Designing a nanobody against RaiA

The chemical problem at this site was to cover hydrophobic side chains while accommodating the charges and exposed backbone around them. The target was ribosome-associated translation inhibitor RaiA from Pelagicoccus. All structures and binding effects described here came from prediction, not measurement.

Target: MHVQTIDGRLPIQVETVNLKLRNHFKEALLGKACRLFRRHSQLLGVKLRVRREETGTSPSRYLATVQLVLPGYDRIVVKKGERLPNLLSETLEVAGRQLRRRARALRAKKRS

Starting nanobody: EVQLVESGGGLVQAGGSLRLSCVASGITVSDAFLAWYRQPPGNERDWVATIFRTRIEYADSVKGRFTVSRDNAKNTLYLQMNSLEPEDTATYYCWDIENRIWGQGTLVTVSS

In silico complex, binder last:
């Protein structure tokens, strides 16, 4: 399966391995990722990678990776699952929680 | 309701220049995730450029020749296209990534 980079070489990249996403679904993912930038001014980039695992058994499993590009160290969220839409939504939700946690920690350091 | 209306397309000779406009309503252009796409005859839509706040990215095929800009008072996004080549012939679309709204498109034809 070829690697497919979605539109927004801006700070948002979506790659797929061993699967093909329908365009409307890719667009929905991009929209959700955009909302992270709106809420988190220090976010420099989002790299989402989705791989269909070669298990040889049913049901298929997927690996989702969201890499948050940030000043300093990146944050990486990895989740596995069998229902792709739920997996991707959950992975982005976890990424959002990590960004909020980081923001709180940074504010605490500046006050001290 | 978000609306995007493109204009400024037309026939131009190779080596020429053309400026496309995308007038927006229902969003504020200075704070929106916006992109330019183009669809060459008989092909799928290709990404051209994306802008969000101060960040702009271009497809490799148009870097140095195309420039994205905004006029916030007119709530308008622009695509300045210079050194046009026949391969730039396409219908050009403005896209609101976050709200998933496309404009109607404006046709650019570059003749040799």
């Amino acid at each position: 399966m070829h690697v497919q980079t979605i539109d927004g070489r801006l700070p948002i990249q979506v790659e797929t391995v061993n699967l093909k996403l329908r365009n409307h679904f890719k667009e929905a993912l991009l929209g959700k990722a955009c909302r992270l930038f709106r809420r988190h001014s220090q976010l420099l980039g989002v790299k989402l990678r989705v791989r269909r695992e070669e298990t040889g058994t049913s049901p298929s499993r997927y690996l989702a990776t969201v890499q948050l590009v940030l000043p300093g160290y990146d944050r990486i969220v990895v989740k596995k699952g069998e229902r792709l839409p739920n997996l991707l939504s959950e992975t982005l939700e976890v990424a959002g929680r990590q960004l909020r946690r980081r923001a709180r920690a940074l504010r605490a350091k500046k006050r001290s | 309701e978000v609306q995007l209306v493109e204009s400024g397309g037309g026939l131009v000779q190779a080596g020429g220049s053309l400026r496309l406009s995308c007038v927006a309503s229902g969003i504020t252009v200075s704070d929106a995730f916006l992109a330019w796409y183009r669809q060459p005859p008989g092909n799928e839509r290709d990404w051209v450029a994306t802008i969000f706040r101060t960040r702009i990215e271009y497809a490799d095929s148009v870097k140095g020749r195309f420039t994205v800009s905004r006029d916030n008072a007119k709530n308008t996004l622009y695509l300045q296209m210079n050194s046009l080549e026949p391969e730039d012939t396409a219908t050009y679309y403005c896209w609101d990534i976050e709200n998933r709204i496309w404009g109607q498109g404006t046709l650019v034809t570059v003749s040799s």

Numbering is sequential along each chain, not by an antibody scheme. Initially, binder Phe33 lay against target Leu10, Ile12, Cys34 and Phe37, while binder Asp31 and Glu98 formed salt bridges with target Arg38. Each trial placed replacements in the parent sequence, the best design up to that point.

Trial 1. A32P+F33W changed CDR1, where Ala32 grazed target Arg38 and Phe33 filled the hydrophobic patch. Once the pair was introduced, the predicted interaction weakened greatly, and no reliable complex emerged. Proline may have distorted the loop, or tryptophan may have been too large.

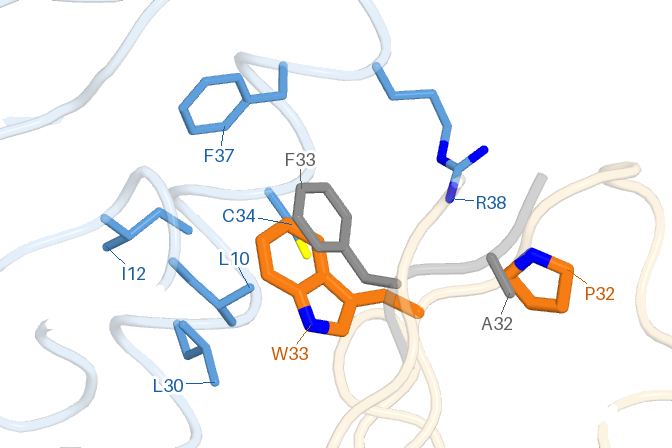
A32P+F33W near target Leu10, Cys34 and Phe37, with old side chains gray, new ones orange and target residues blue. Here and below, any dashes link polar atoms that lie close in one sampled model; some don't hold up in repeat predictions, and the text doesn't count them.

Trial 2. W95H+E98Y altered CDR3, where Trp95 covered target Glu27 and Leu30, and Glu98 touched Arg35 and paired with Arg38. If tested, this variant would be expected to fall far behind the parent sequence. Its placement was uncertain, and either the smaller ring or the lost charge could have been responsible.

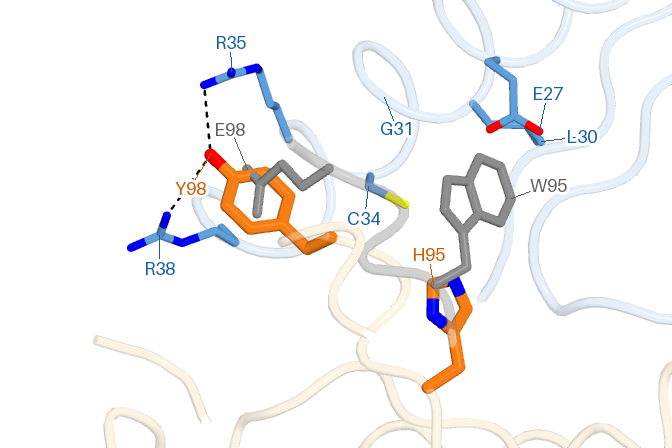
W95H+E98Y beside target Glu27, Leu30, Arg35 and Arg38.

Trial 3. D31E lengthened the CDR1 residue that held target Arg38 by a salt bridge and a backbone hydrogen bond. It rendered the binder much less potent in the prediction, with no dependable binding mode. Since the charge was preserved, aspartate's shorter reach probably mattered.

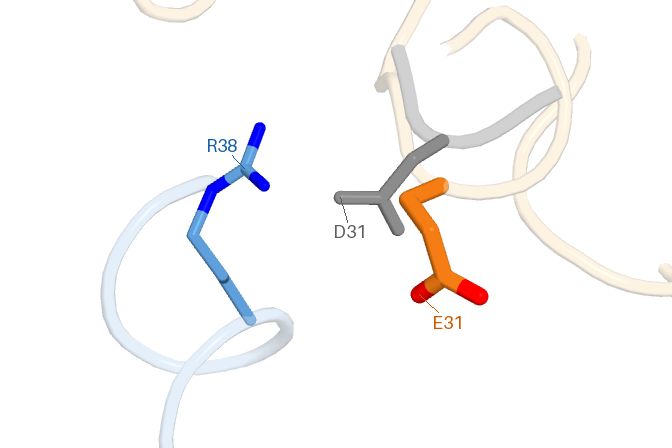
D31E beside target Arg38.

Trial 4. F52L+E57Y changed CDR2, where Phe52 brushed target Phe37 and Arg38, and Glu57 lay against Arg9 and Leu10. Predicted binding was better than that of the parent sequence, and both replacements were kept. The binder shifted, with Leu52 meeting target Pro11 and Phe37, while Tyr57 contacted Ile6 and Pro11 and hydrogen-bonded to the Leu44 backbone. Better hydrophobic coverage was a plausible cause, though neither replacement could be credited alone.

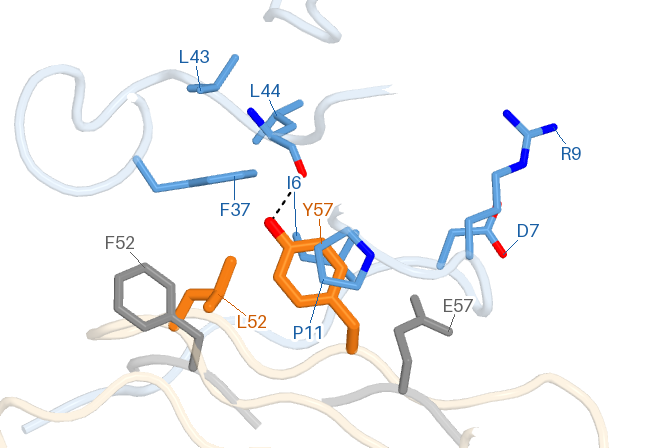
F52L+E57Y among target Ile6, Pro11, Phe37 and Leu44.

Trial 5. Y57R replaced the new tyrosine, which touched target Ile6, Pro11 and the Leu44 backbone. Once it was introduced, the modelled interaction weakened, so tyrosine stayed. Arg57 retained the hydrogen bond and leaned on Leu44, but left Ile6 and Pro11 as the binder moved. The ring's packing therefore seemed to supply something the hydrogen bond could not.

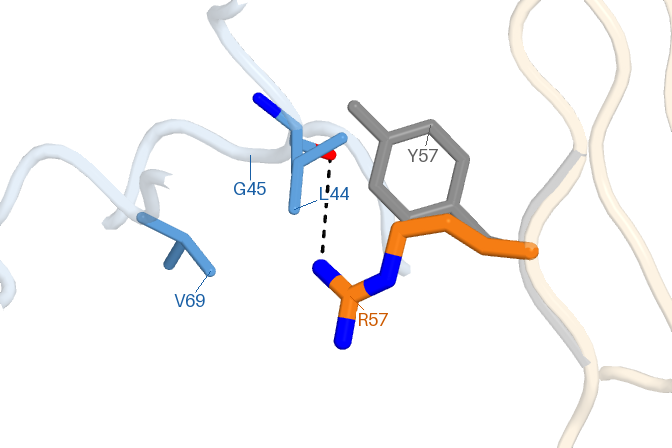
Y57R near target Leu44, Gly45 and Val69, with the old binder superimposed on the new pose.

Trial 6. E98F+R100L removed charges from CDR3, where Glu98 contacted target Cys34 and paired with Arg38, and Arg100 lay against Glu27 and Ala28. In a test, the variant would be expected to trail the parent sequence badly. No trustworthy arrangement was found. As in trial 2, an aromatic ring had displaced the acid, making the lost salt bridge a suspect.

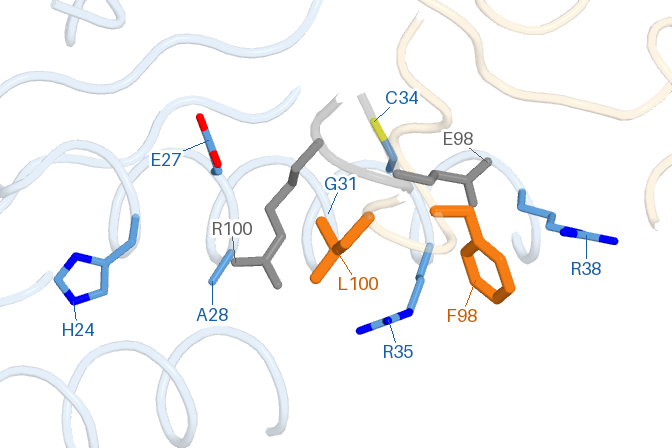
E98F+R100L near target Glu27, Ala28, Cys34 and Arg38.

Trial 7. R53K+Y57V changed Arg53, which touched target Arg38 and bonded to its backbone despite their like charges, and Tyr57, with its Ile6, Pro11 and Leu44 contacts. The pair rendered the binder far less potent by prediction, leaving its position unresolved. Valine lacked tyrosine's reach and hydroxyl, although lysine may also have contributed.

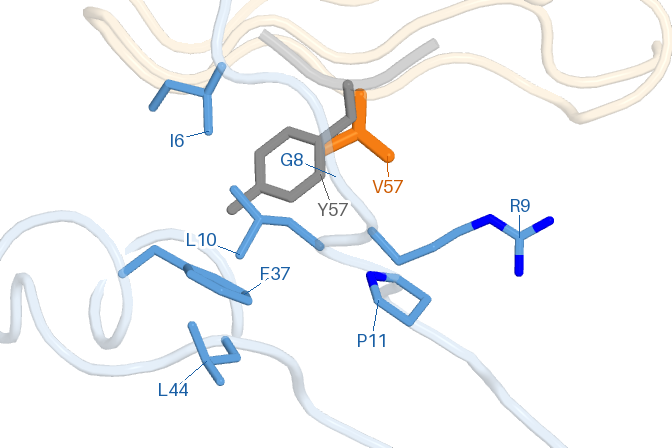
Y57V near target Ile6, Pro11 and Leu44.

Trial 8. R53K+E98R altered Arg53 and Glu98, both in contact with target Arg38. Computed binding was far worse than that of the parent sequence, without a credible complex. Reversing the charge at 98 probably turned attraction into repulsion, but the effect of Lys53 again could not be separated.

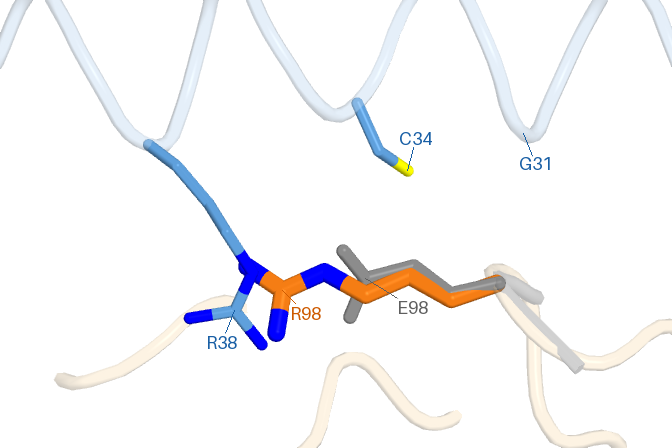
E98R near target Cys34 and Arg38, with the variant superimposed on the earlier design's pose.

Trial 9. Y58Q replaced a CDR2 tyrosine resting on target Thr5. Once it was introduced, the predicted interaction strengthened, and glutamine was carried forward. Gln58 still touched Thr5, its backbone now hydrogen-bonded to those of target Ile6 and Gly8, and binder Lys63 reached target Asp7. The slimmer side chain presumably let the two main chains pair more closely.

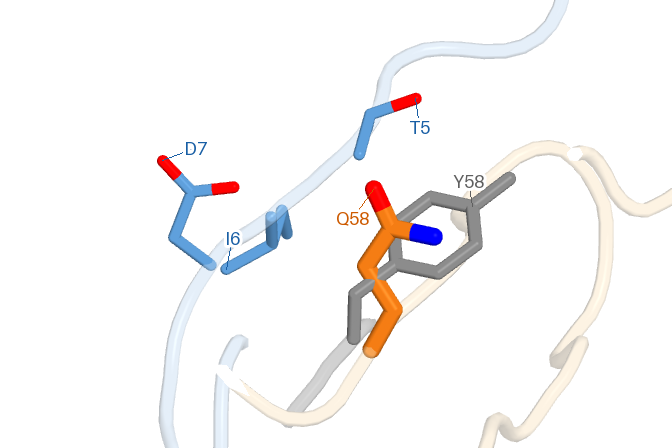
Y58Q alongside target Thr5, Ile6 and Asp7.

Trial 10. D31T+I97T replaced Asp31, a partner of target Arg38, and Ile97, which covered target Leu30 and Cys34. If tested, this design should finish well behind the parent sequence, according to the model. Its docking was uncertain, perhaps because it gave up both a salt bridge and nonpolar surface.

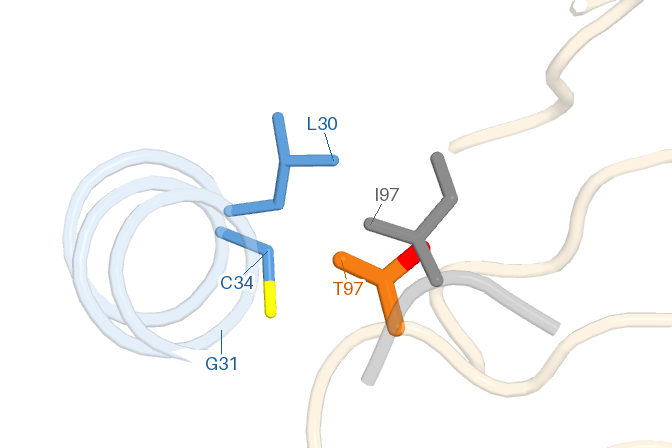
I97T beside target Leu30, Gly31 and Cys34.

Trial 11. T54M+R100T changed Thr54, which touched target Met1 and paired with the Gln4 backbone, and Arg100, which lay on Glu27 and Ala28. The pair rendered the binder more potent in the prediction and entered the parent sequence. Met54 added target His2, while Thr100 kept only Glu27. Binder Glu98 gained a backbone hydrogen bond to target Arg35, and binder Trp102 reached Glu27. The shorter residue at 100 may have let CDR3 settle against the helix, but the gain belonged to the pair.

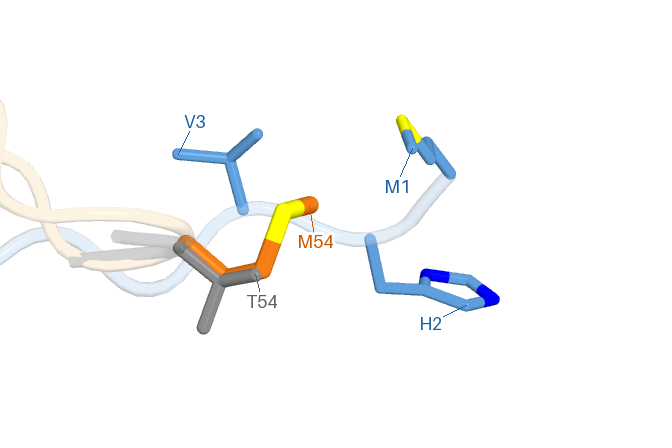
T54M beside target Met1, His2 and Val3.

Trial 12. M54S+I56T changed Met54, on target Met1 and His2, and Ile56, on Val3, both backbone-paired with the target's first strand. Predicted binding was much worse than that of the parent sequence. Neither new residue kept a lasting contact, suggesting that the pairing needed support from side-chain packing.

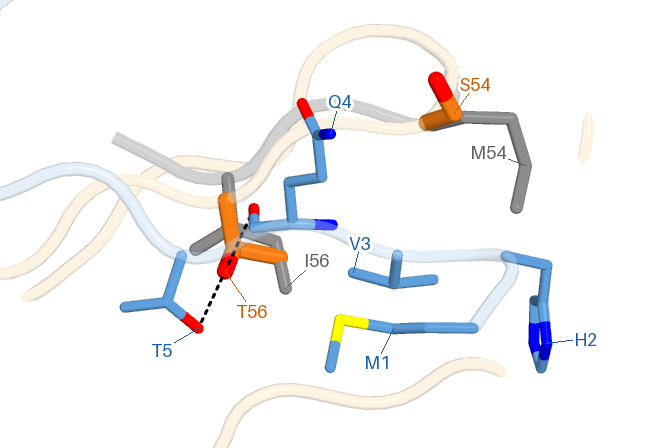
M54S+I56T along target Met1 to Thr5.

Trial 13. R55S+E98Y replaced Arg55, which touched target Leu44 and hydrogen-bonded to Gln4 and the Ser41 and Leu43 backbones, and Glu98, which engaged Cys34, Arg35 and Arg38. Once both were introduced, the computed interaction weakened sharply, and no convincing complex remained. Serine was probably too short to span arginine's partners, and tyrosine could not form the salt bridge.

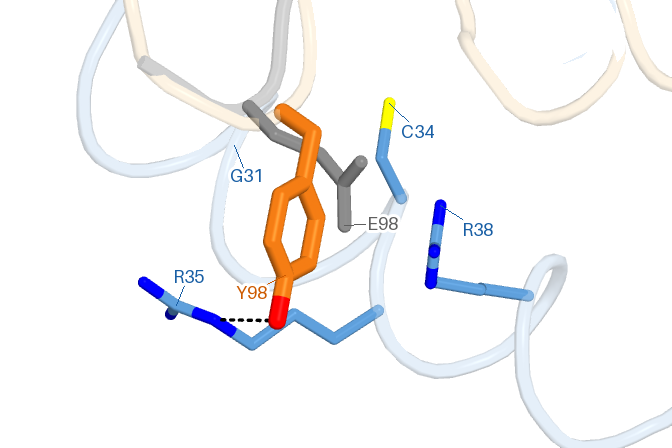
E98Y near target Cys34, Arg35 and Arg38.

Trial 14. M54Q exchanged the methionine on target Met1 and His2 for a polar residue of similar length. In a test, it would be expected to come out about level with the parent sequence, so methionine stayed. Gln54 lost His2 but kept Met1 and the Gln4 backbone pairing, implying that the His2 contact mattered little.

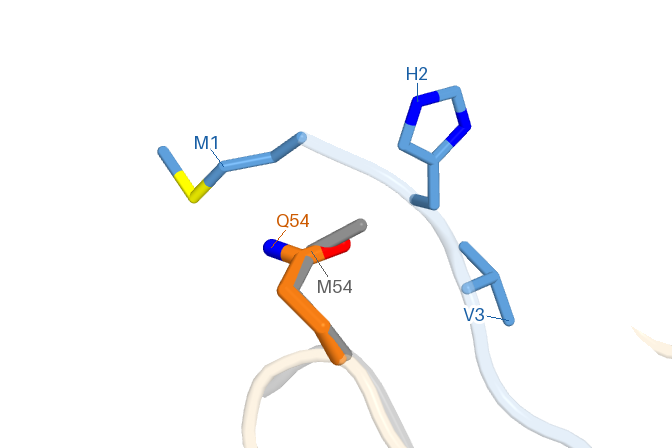
M54Q beside target Met1, His2 and Val3.

Trial 15. I56S changed the isoleucine that covered target Val3 and paired with the Gln4 and Ile6 backbones. It rendered the modelled binder far less potent. Ser56 kept the pairing and added hydrogen bonds to Thr5 and the Gln4 backbone, but left Val3, while binder Arg55 lost its bonds to target Ser41 and Leu43. The added polar contacts apparently could not repay the lost hydrophobic packing.

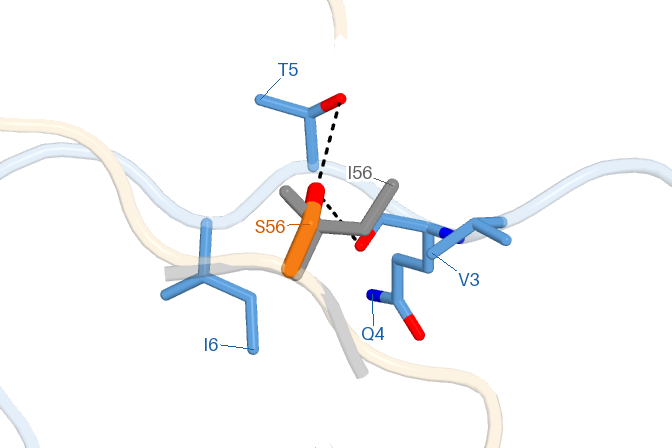
I56S alongside target Val3, Gln4, Thr5 and Ile6.

Trial 16. Y57G removed the side chain spanning target Ile6, Pro11 and Leu44. Predicted binding was far worse than that of the parent sequence. Gly57 only skimmed target Leu10, and binder Thr50 and Leu52 lost target Pro11 and Phe37, respectively. The ring thus seemed to help position its neighbours too.

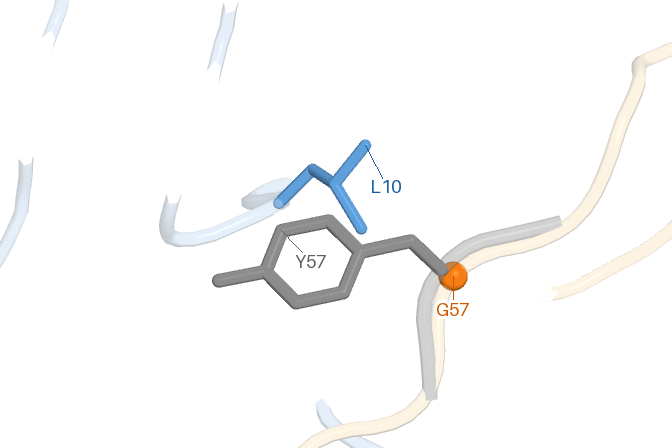
Y57G near target Leu10, with the old binder superimposed on the new pose.

The best design came from trial 11 and carried F52L+T54M+E57Y+Y58Q+R100T. Its interface was modelled with confidence, and its predicted binding far surpassed that of the start.

Final nanobody: EVQLVESGGGLVQAGGSLRLSCVASGITVSDAFLAWYRQPPGNERDWVATILRMRIYQADSVKGRFTVSRDNAKNTLYLQMNSLEPEDTATYYCWDIENTIWGQGTLVTVSS

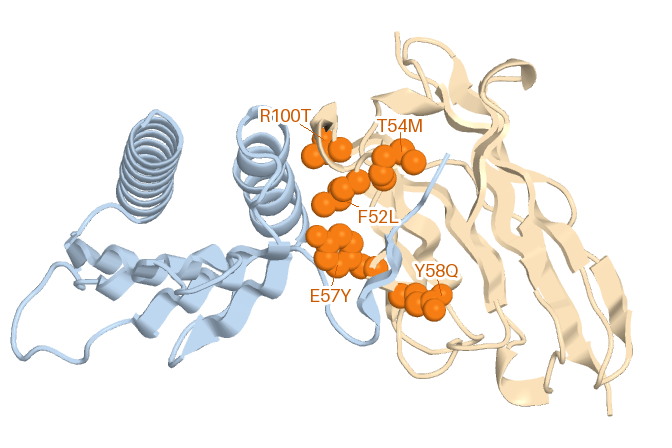
The final complex, with the target pale blue, the binder pale orange and side chains differing from the start as orange spheres.

Overall, the predictions favored a CDR2 backbone paired with the target's first strand, supported by hydrophobic isoleucine at 56 and glutamine rather than tyrosine at 58. Position 54 accepted methionine or glutamine. At 57 they favored tyrosine, packing on target Ile6, Pro11 and Leu44 while bonding to the Leu44 backbone. Around target Arg38 they favored aspartate specifically at 31 and, on evidence from paired trials only, glutamate at 98. With the same caution, they favored keeping nonpolar Phe33, Leu52, Trp95 and Ile97 against the target helix, short Thr100 near target Glu27, and long, hydrogen-bonding Arg53 and Arg55. The changes to avoid, by these predictions, were lengthening Asp31, removing the acid at 98, putting a small polar residue at 56 and giving up the ring at 57.